The target is a DUF533 domain-containing protein from Microvirga.

Target sequence: MDPFVSALEELAEALTAGEDPEQALPDIAGEHDLPVQALRNRALRAFGPLETYKQRQAELKKERDQTARRRDPVFAGASFLAAVASLSPKLSVDERQAEIGRLAEEYDVDPAAHKEAIERLRKR

Starting binder sequence: SRQARAAAVVNSVVFEIFEEVLDDPELDLDPFEEEAYQRFAAALRRNGFGEPSYLERAREAIRSFFKRLRAFQASQ

All structures and mutational effects described here are computed, and none is measured by experiment.

The first step is F18L, in helix 1 of the binder; relative to the starting design, predicted binding improves greatly. Phe18 lies against Leu81, Ala82 and Ala85 on a target helix, and Leu18 meets the same residues, so the gain does not come from new partners. A likely reading is that this aliphatic patch accommodates a branched side chain more comfortably than a broad, rigid ring. F18L is kept, and this design becomes the running best.

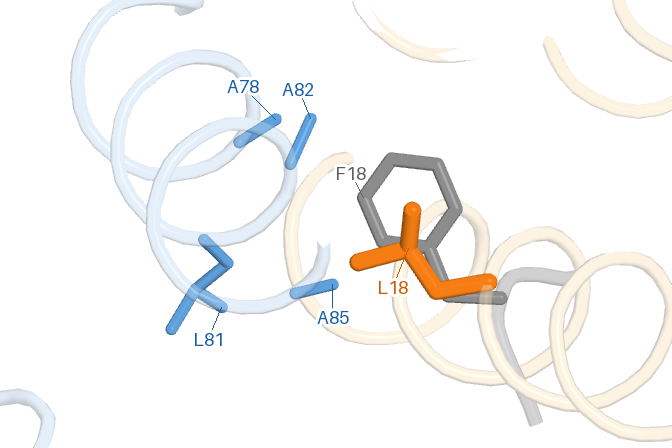
F18L beside target Ala78, Leu81, Ala82 and Ala85, with the old side chain in gray, the new one in orange and target residues in blue. Each close-up shows one of several predicted models, with close polar atoms joined by dashes; the text goes by what most predictions agree on, which may be fewer bonds.

The computed binding call for V10F, also in helix 1, is a large loss. Val10 rests on target Phe75, and the larger Phe10 reaches target Ala78 as well. Elsewhere, however, binder Gln3, Ala6 and Leu18 let go of target Pro73, Val74 and Ala82, respectively. Although Leu18 picks up target Leu121, binder Arg68 comes close to the like charge of target Arg70. The ring seems to wedge the helix out of its seat, and Val10 stays.

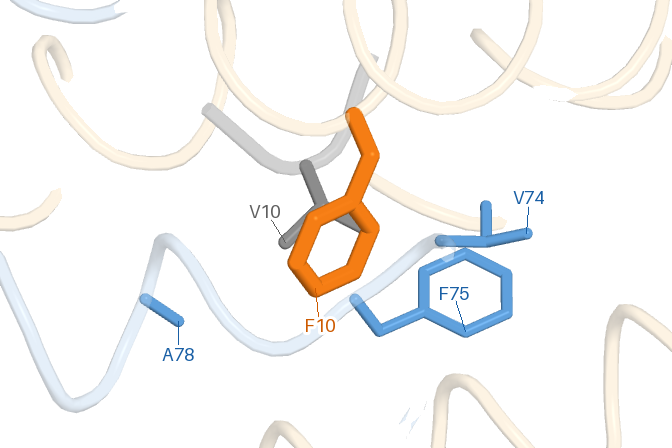
V10F with target Val74, Phe75 and Ala78.

A6M is predicted to render the binder far less potent at binding the target than the running best. Ala6, near the start of helix 1, sits against target Val74. With methionine there, the binder cannot be placed reliably on the target, so there are no new contacts to compare. The site may simply lack room for a long side chain, and alanine is retained.

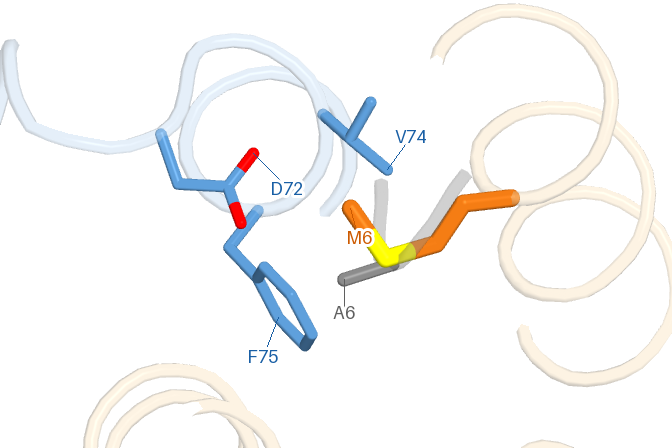
A6M with target Asp72, Val74 and Phe75.

R68F, in helix 3, appears strongly detrimental to modelled binding. Arg68 leans on target Ala83 and hydrogen-bonds to target Tyr107, whereas Phe68 lies on target Ala82 and Ser86. The effects spread to helix 1: binder Asn11 loses its hydrogen bond to the backbone of target Ala78, and binder Phe15 and Leu18 leave target Leu121 and Ala82. New contacts form from Phe15 to target Glu116 and from binder Leu22 and Asp23 to target Arg120. This pattern suggests that the stiff ring pushes the whole binder into a poorer position. The mutation is dropped.

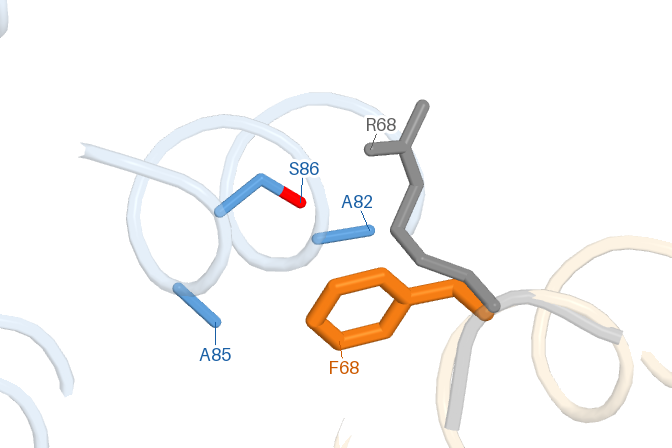
R68F with target Ala82, Ala85 and Ser86, the old binder being superimposed on the new pose.

The next step pairs E19F in helix 1 with F72L in helix 3; relative to the running best, predicted binding deteriorates. Glu19 gives up a salt bridge to target Arg120, and Phe19 instead lies across target Arg120, Leu121 and Arg124. Leu72 touches target Ser86, as Phe72 does. A ring may sit poorly between the arginines, or leucine may cover the serine less well, but this step cannot separate the two effects. Neither mutation is kept.

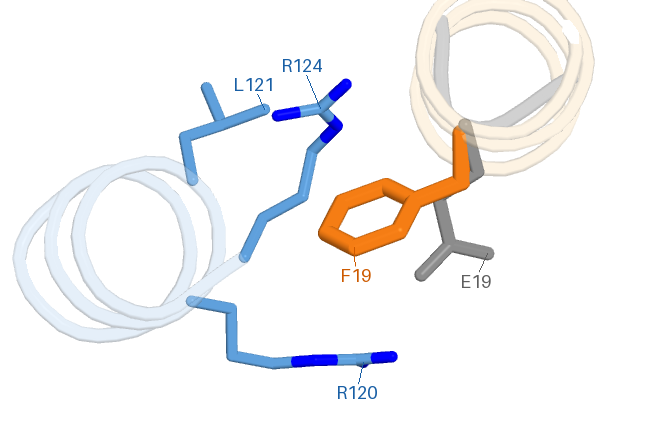
E19F with target Arg120, Leu121 and Arg124.

For E19Q, the predicted binding call is essentially no change. Replacing the carboxylate with a neutral amide exchanges the salt bridge to target Arg120 for a hydrogen bond to target Arg124. Either the new bond compensates or the bridge contributes little, as is common for charge pairs that compete with water. The running best keeps Glu19.

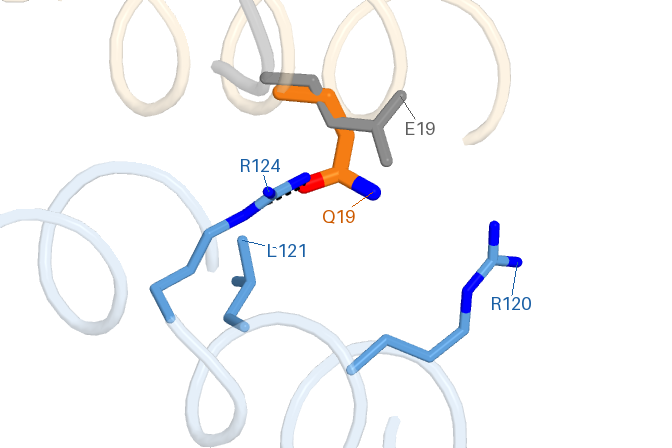
E19Q with target Arg120, Leu121 and Arg124.

V10Y is expected to make the binder much less potent at binding the target. The contact of Val10 with target Phe75 has no counterpart to examine, because the tyrosine variant yields no trustworthy arrangement of the complex. Taken with V10F, the result suggests that an aromatic ring is too bulky here, with or without a hydroxyl group. Valine again stays.

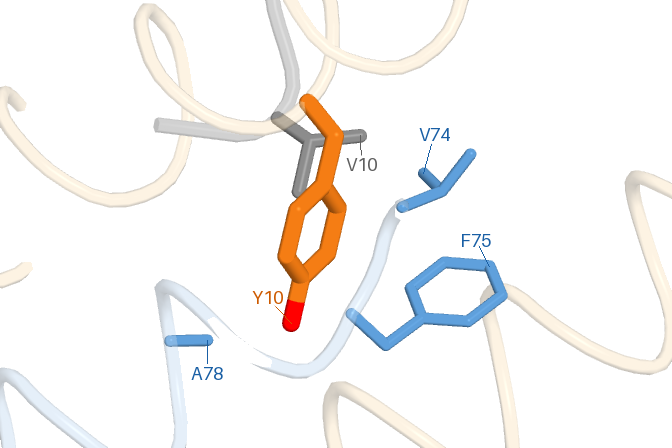
V10Y with target Val74, Phe75 and Ala78.

F65I, in helix 3, appears beneficial to predicted binding. In the running best, Phe65 touches only Ala82 of the target, while Ile65 fits against Ala78, Ser79 and Ala82. Binder Gln3 also gains target Val74, and Phe40, in binder helix 2, reaches target Phe75. Small side chains leave this stretch of target helix rather flat, and a compact isoleucine plausibly lets the binder settle closer to it. F65I joins F18L in the running best.

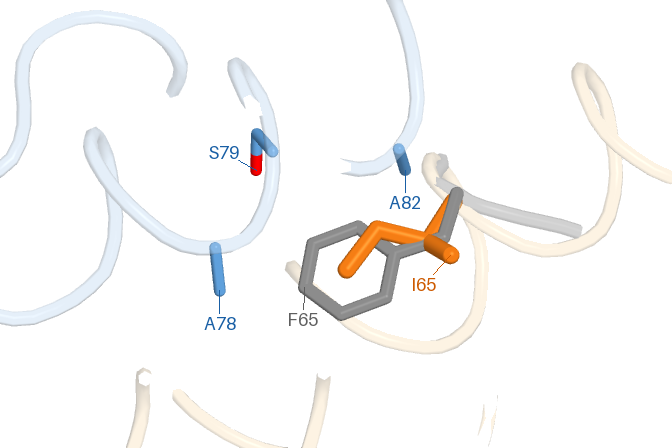
F65I with target Ala78, Ser79 and Ala82.

With N11D in helix 1, computed binding persists about unchanged relative to the running best. Asn11 and Asp11 both sit against target Gly77 and hydrogen-bond to the backbone of target Ala78, although the variant loses the contact between binder Gln3 and target Val74. The two side chains are alike in size and both can accept a hydrogen bond, which may matter more here than charge. Asn11 is retained.

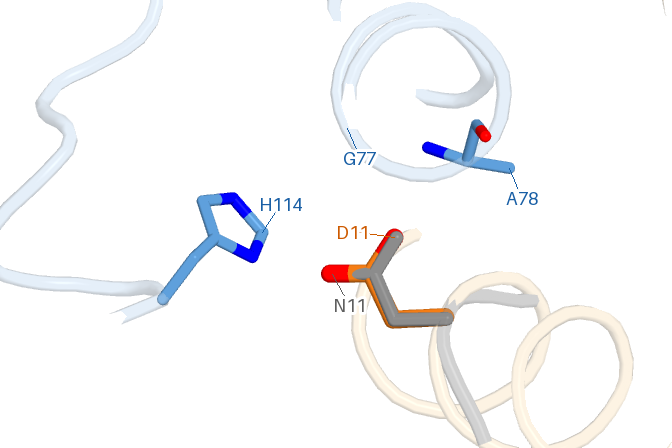
N11D with target Gly77, Ala78 and His114.

The modelled binding call for E19M is no appreciable change. The salt bridge from Glu19 to target Arg120 disappears, and Met19 lies along target Arg124, whose hydrocarbon stem offers some nonpolar surface. Since methionine supplies neither a charge nor a strong hydrogen bond, a polar interaction seems optional at this position. The mutation is not carried forward.

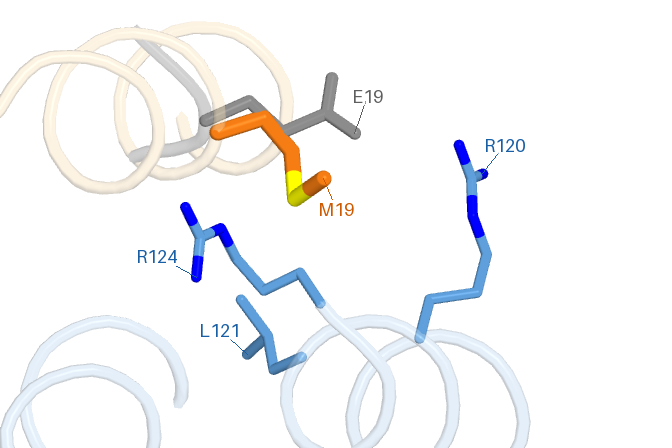
E19M with target Arg120, Leu121 and Arg124.

F15N, in helix 1, is predicted to leave the binder about as potent at binding as the running best. Phe15 covers target Ala117, Arg120 and Leu121, whereas the small, polar Asn15 only grazes target Leu81 and Ala117. The contacts do not explain why so much packing can go at no evident cost; perhaps the ring fits imperfectly to begin with. The running best is unaltered.

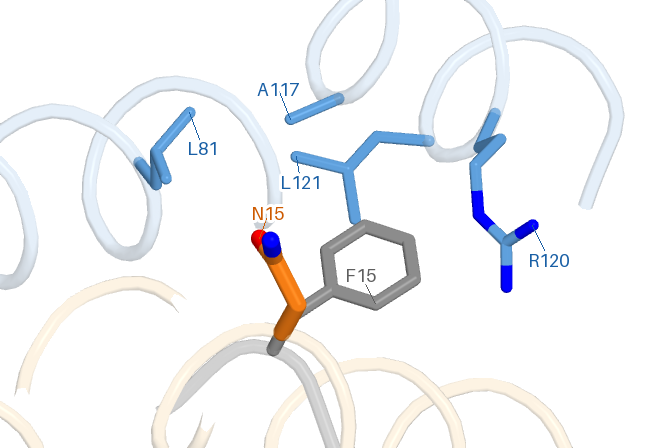
F15N with target Leu81, Ala117, Arg120 and Leu121.

E19A appears inconsequential for computed binding. Ala19 cannot form the salt bridge to target Arg120 but does touch target Arg124, while binder Gln3 slips off target Val74. Trimming a side chain to a methyl group is a direct test of its contribution, and here it supports the inference that the glutamate adds little. With nothing gained, Glu19 remains.

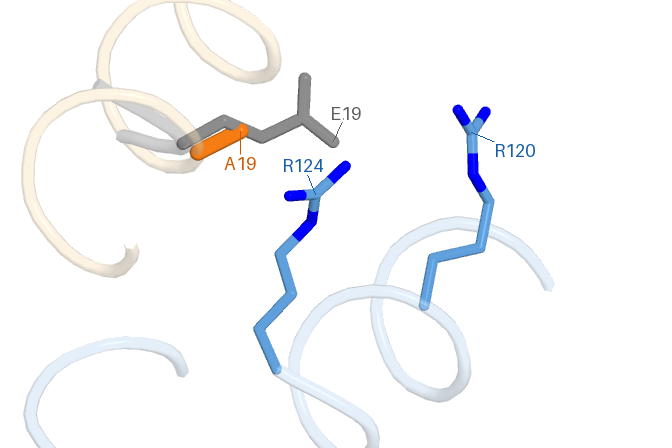
E19A with target Arg120 and Arg124.

The next mutation is D23T, at the end of helix 1; relative to the running best, predicted binding holds roughly steady. Asp23 forms a salt bridge with target Arg124, and Thr23 simply rests against that residue. As at binder position 19, the charge pair seems dispensable, possibly because it stays exposed to water. D23T is not adopted.

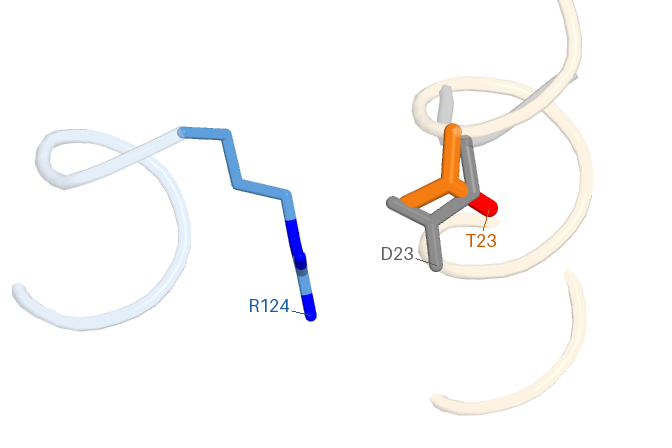
D23T with target Arg124.

For A58W together with R68L, both in helix 3, the computed binding call is a large loss. Ala58 touches target Phe75, and Trp58 spreads over target Val74, Phe75 and Ala78. Binder Val10 shifts from that phenylalanine to target Val74, from which binder Gln3 and Ala6 withdraw. Meanwhile, Leu68 keeps target Ala83 and adds Ala82, but lacks the arginine's contact with target Ser86 and its hydrogen bond to Tyr107. Crowding by tryptophan is a plausible cause, although neither mutation is tested alone. Both are discarded.

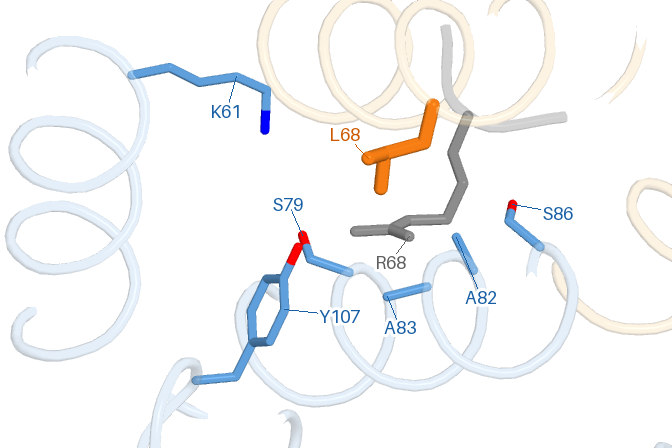
R68L with target Lys61, Ser79, Ala82, Ala83, Ser86 and Tyr107.

F15L in helix 1, combined with F40L in helix 2, is predicted to render the binder more potent at binding the target. Leu15 retains the target partners of Phe15, namely Ala117, Arg120 and Leu121, while Leu40 only brushes target Phe75, which Phe40 contacts more fully. In addition, binder Leu18 now reaches target Leu121, and binder Leu22 reaches target Ala85. Reduced bulk may let helix 1 lie more snugly, but the credit belongs to the pair. Both mutations enter the running best.

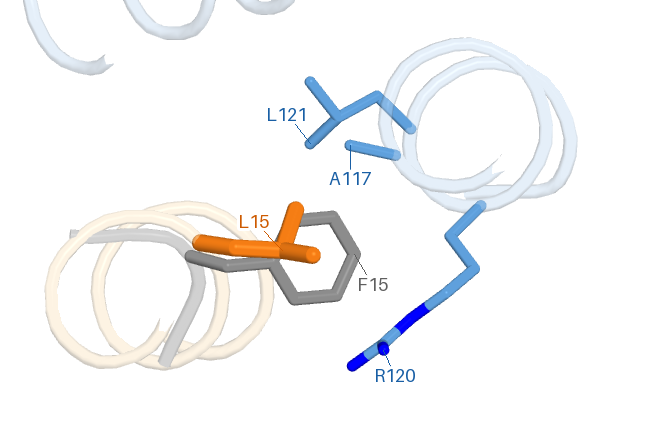
F15L with target Ala117, Arg120 and Leu121.

The combination of D23Q in helix 1 and L44Y in helix 2 appears to matter little for predicted binding. Gln23 loses the aspartate's salt bridge to target Arg124 and scarcely reaches it, while Tyr44 presses on target Phe75, which Leu44 only skims. Binder Val10 and Arg68 gain target Ala78 and Ala82, respectively, and binder Ile65 loses target Ser79. These changes may cancel, or each may be minor. Neither mutation is retained.

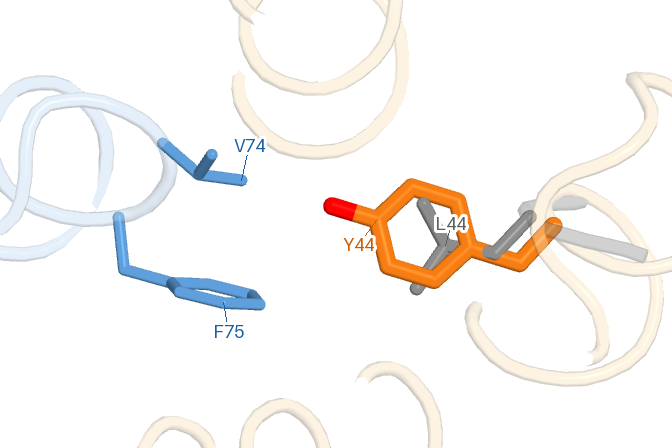
L44Y with target Val74 and Phe75.

With R68M, modelled binding stays about level with the running best. Arg68 contacts target Ala83 and Ser86 and hydrogen-bonds to Tyr107, whereas Met68 lies on target Ala82 and Ala83; binder Gln3 also parts from target Val74. The hydrogen bond therefore seems unnecessary in this design. Methionine is unbranched and flexible like arginine, which suggests that the earlier R68F result owes more to shape than to lost polarity. Arg68 stays.

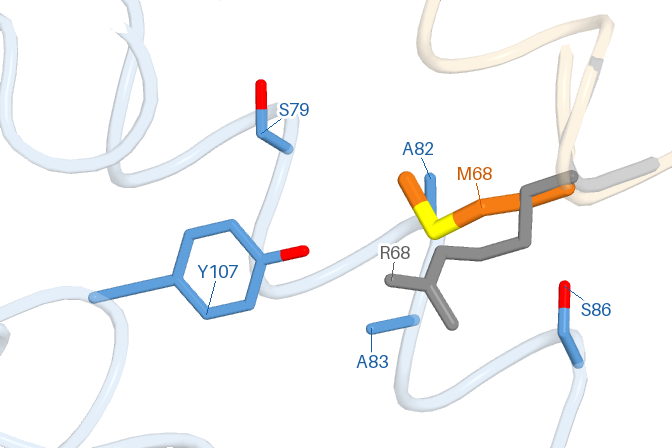
R68M with target Ser79, Ala82, Ala83, Ser86 and Tyr107.

The predicted binding call for Q76V, in the loop at the binder's C terminus, is no real change. Gln76 makes only glancing contact with target Pro89, and Val76 has no consistent partner on the target. A chain end at the margin of the interface probably has little influence with either side chain. The mutation is left out.

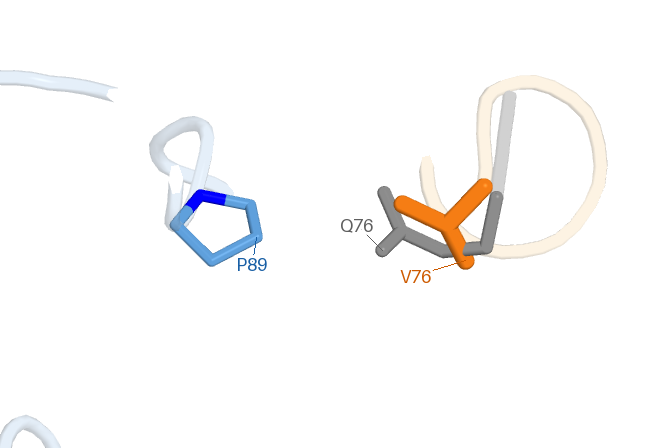
Q76V with target Pro89.

The best design overall carries F15L, F18L, F40L and F65I. Its interface is modelled with confidence, and it is predicted to bind far better than the starting design.

Final binder sequence: SRQARAAAVVNSVVLEILEEVLDDPELDLDPFEEEAYQRLAAALRRNGFGEPSYLERAREAIRSIFKRLRAFQASQ

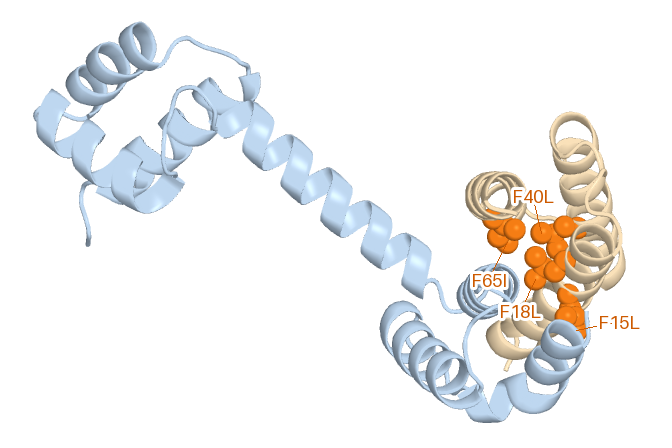
The whole final complex, with the target in pale blue, the binder in pale orange and the side chains that differ from the start as orange spheres.

Against this target, the predictions favor a largely nonpolar face on binder helices 1 and 3, built from side chains of modest size. The clearest preferences are leucine at position 18, against target Leu81, Ala82, Ala85 and Leu121, and isoleucine at position 65, against target Ala78, Ser79 and Ala82. Each does better than phenylalanine. Leucines at binder positions 15 and 40 are favored as a pair, with Leu15 facing target Ala117, Arg120 and Leu121.

Around target Val74 and Phe75, the predictions favor keeping the binder's small Ala6, Val10 and probably Ala58. Binder position 11 accepts asparagine or aspartate for its hydrogen bond to the backbone of target Ala78. Position 68 suits a long, flexible residue, either arginine or methionine, over target Ala83. The salt bridges from binder positions 19 and 23 to target Arg120 and Arg124 can each be given up with little predicted effect.

The main thing to avoid is excess or rigid bulk on the binder: methionine at position 6, an aromatic ring at 10 and phenylalanine at 68. The pairings of A58W with R68L and of E19F with F72L are also disfavored. A larger side chain may touch more of this target, but the predictions favor one that lets its neighbors stay seated.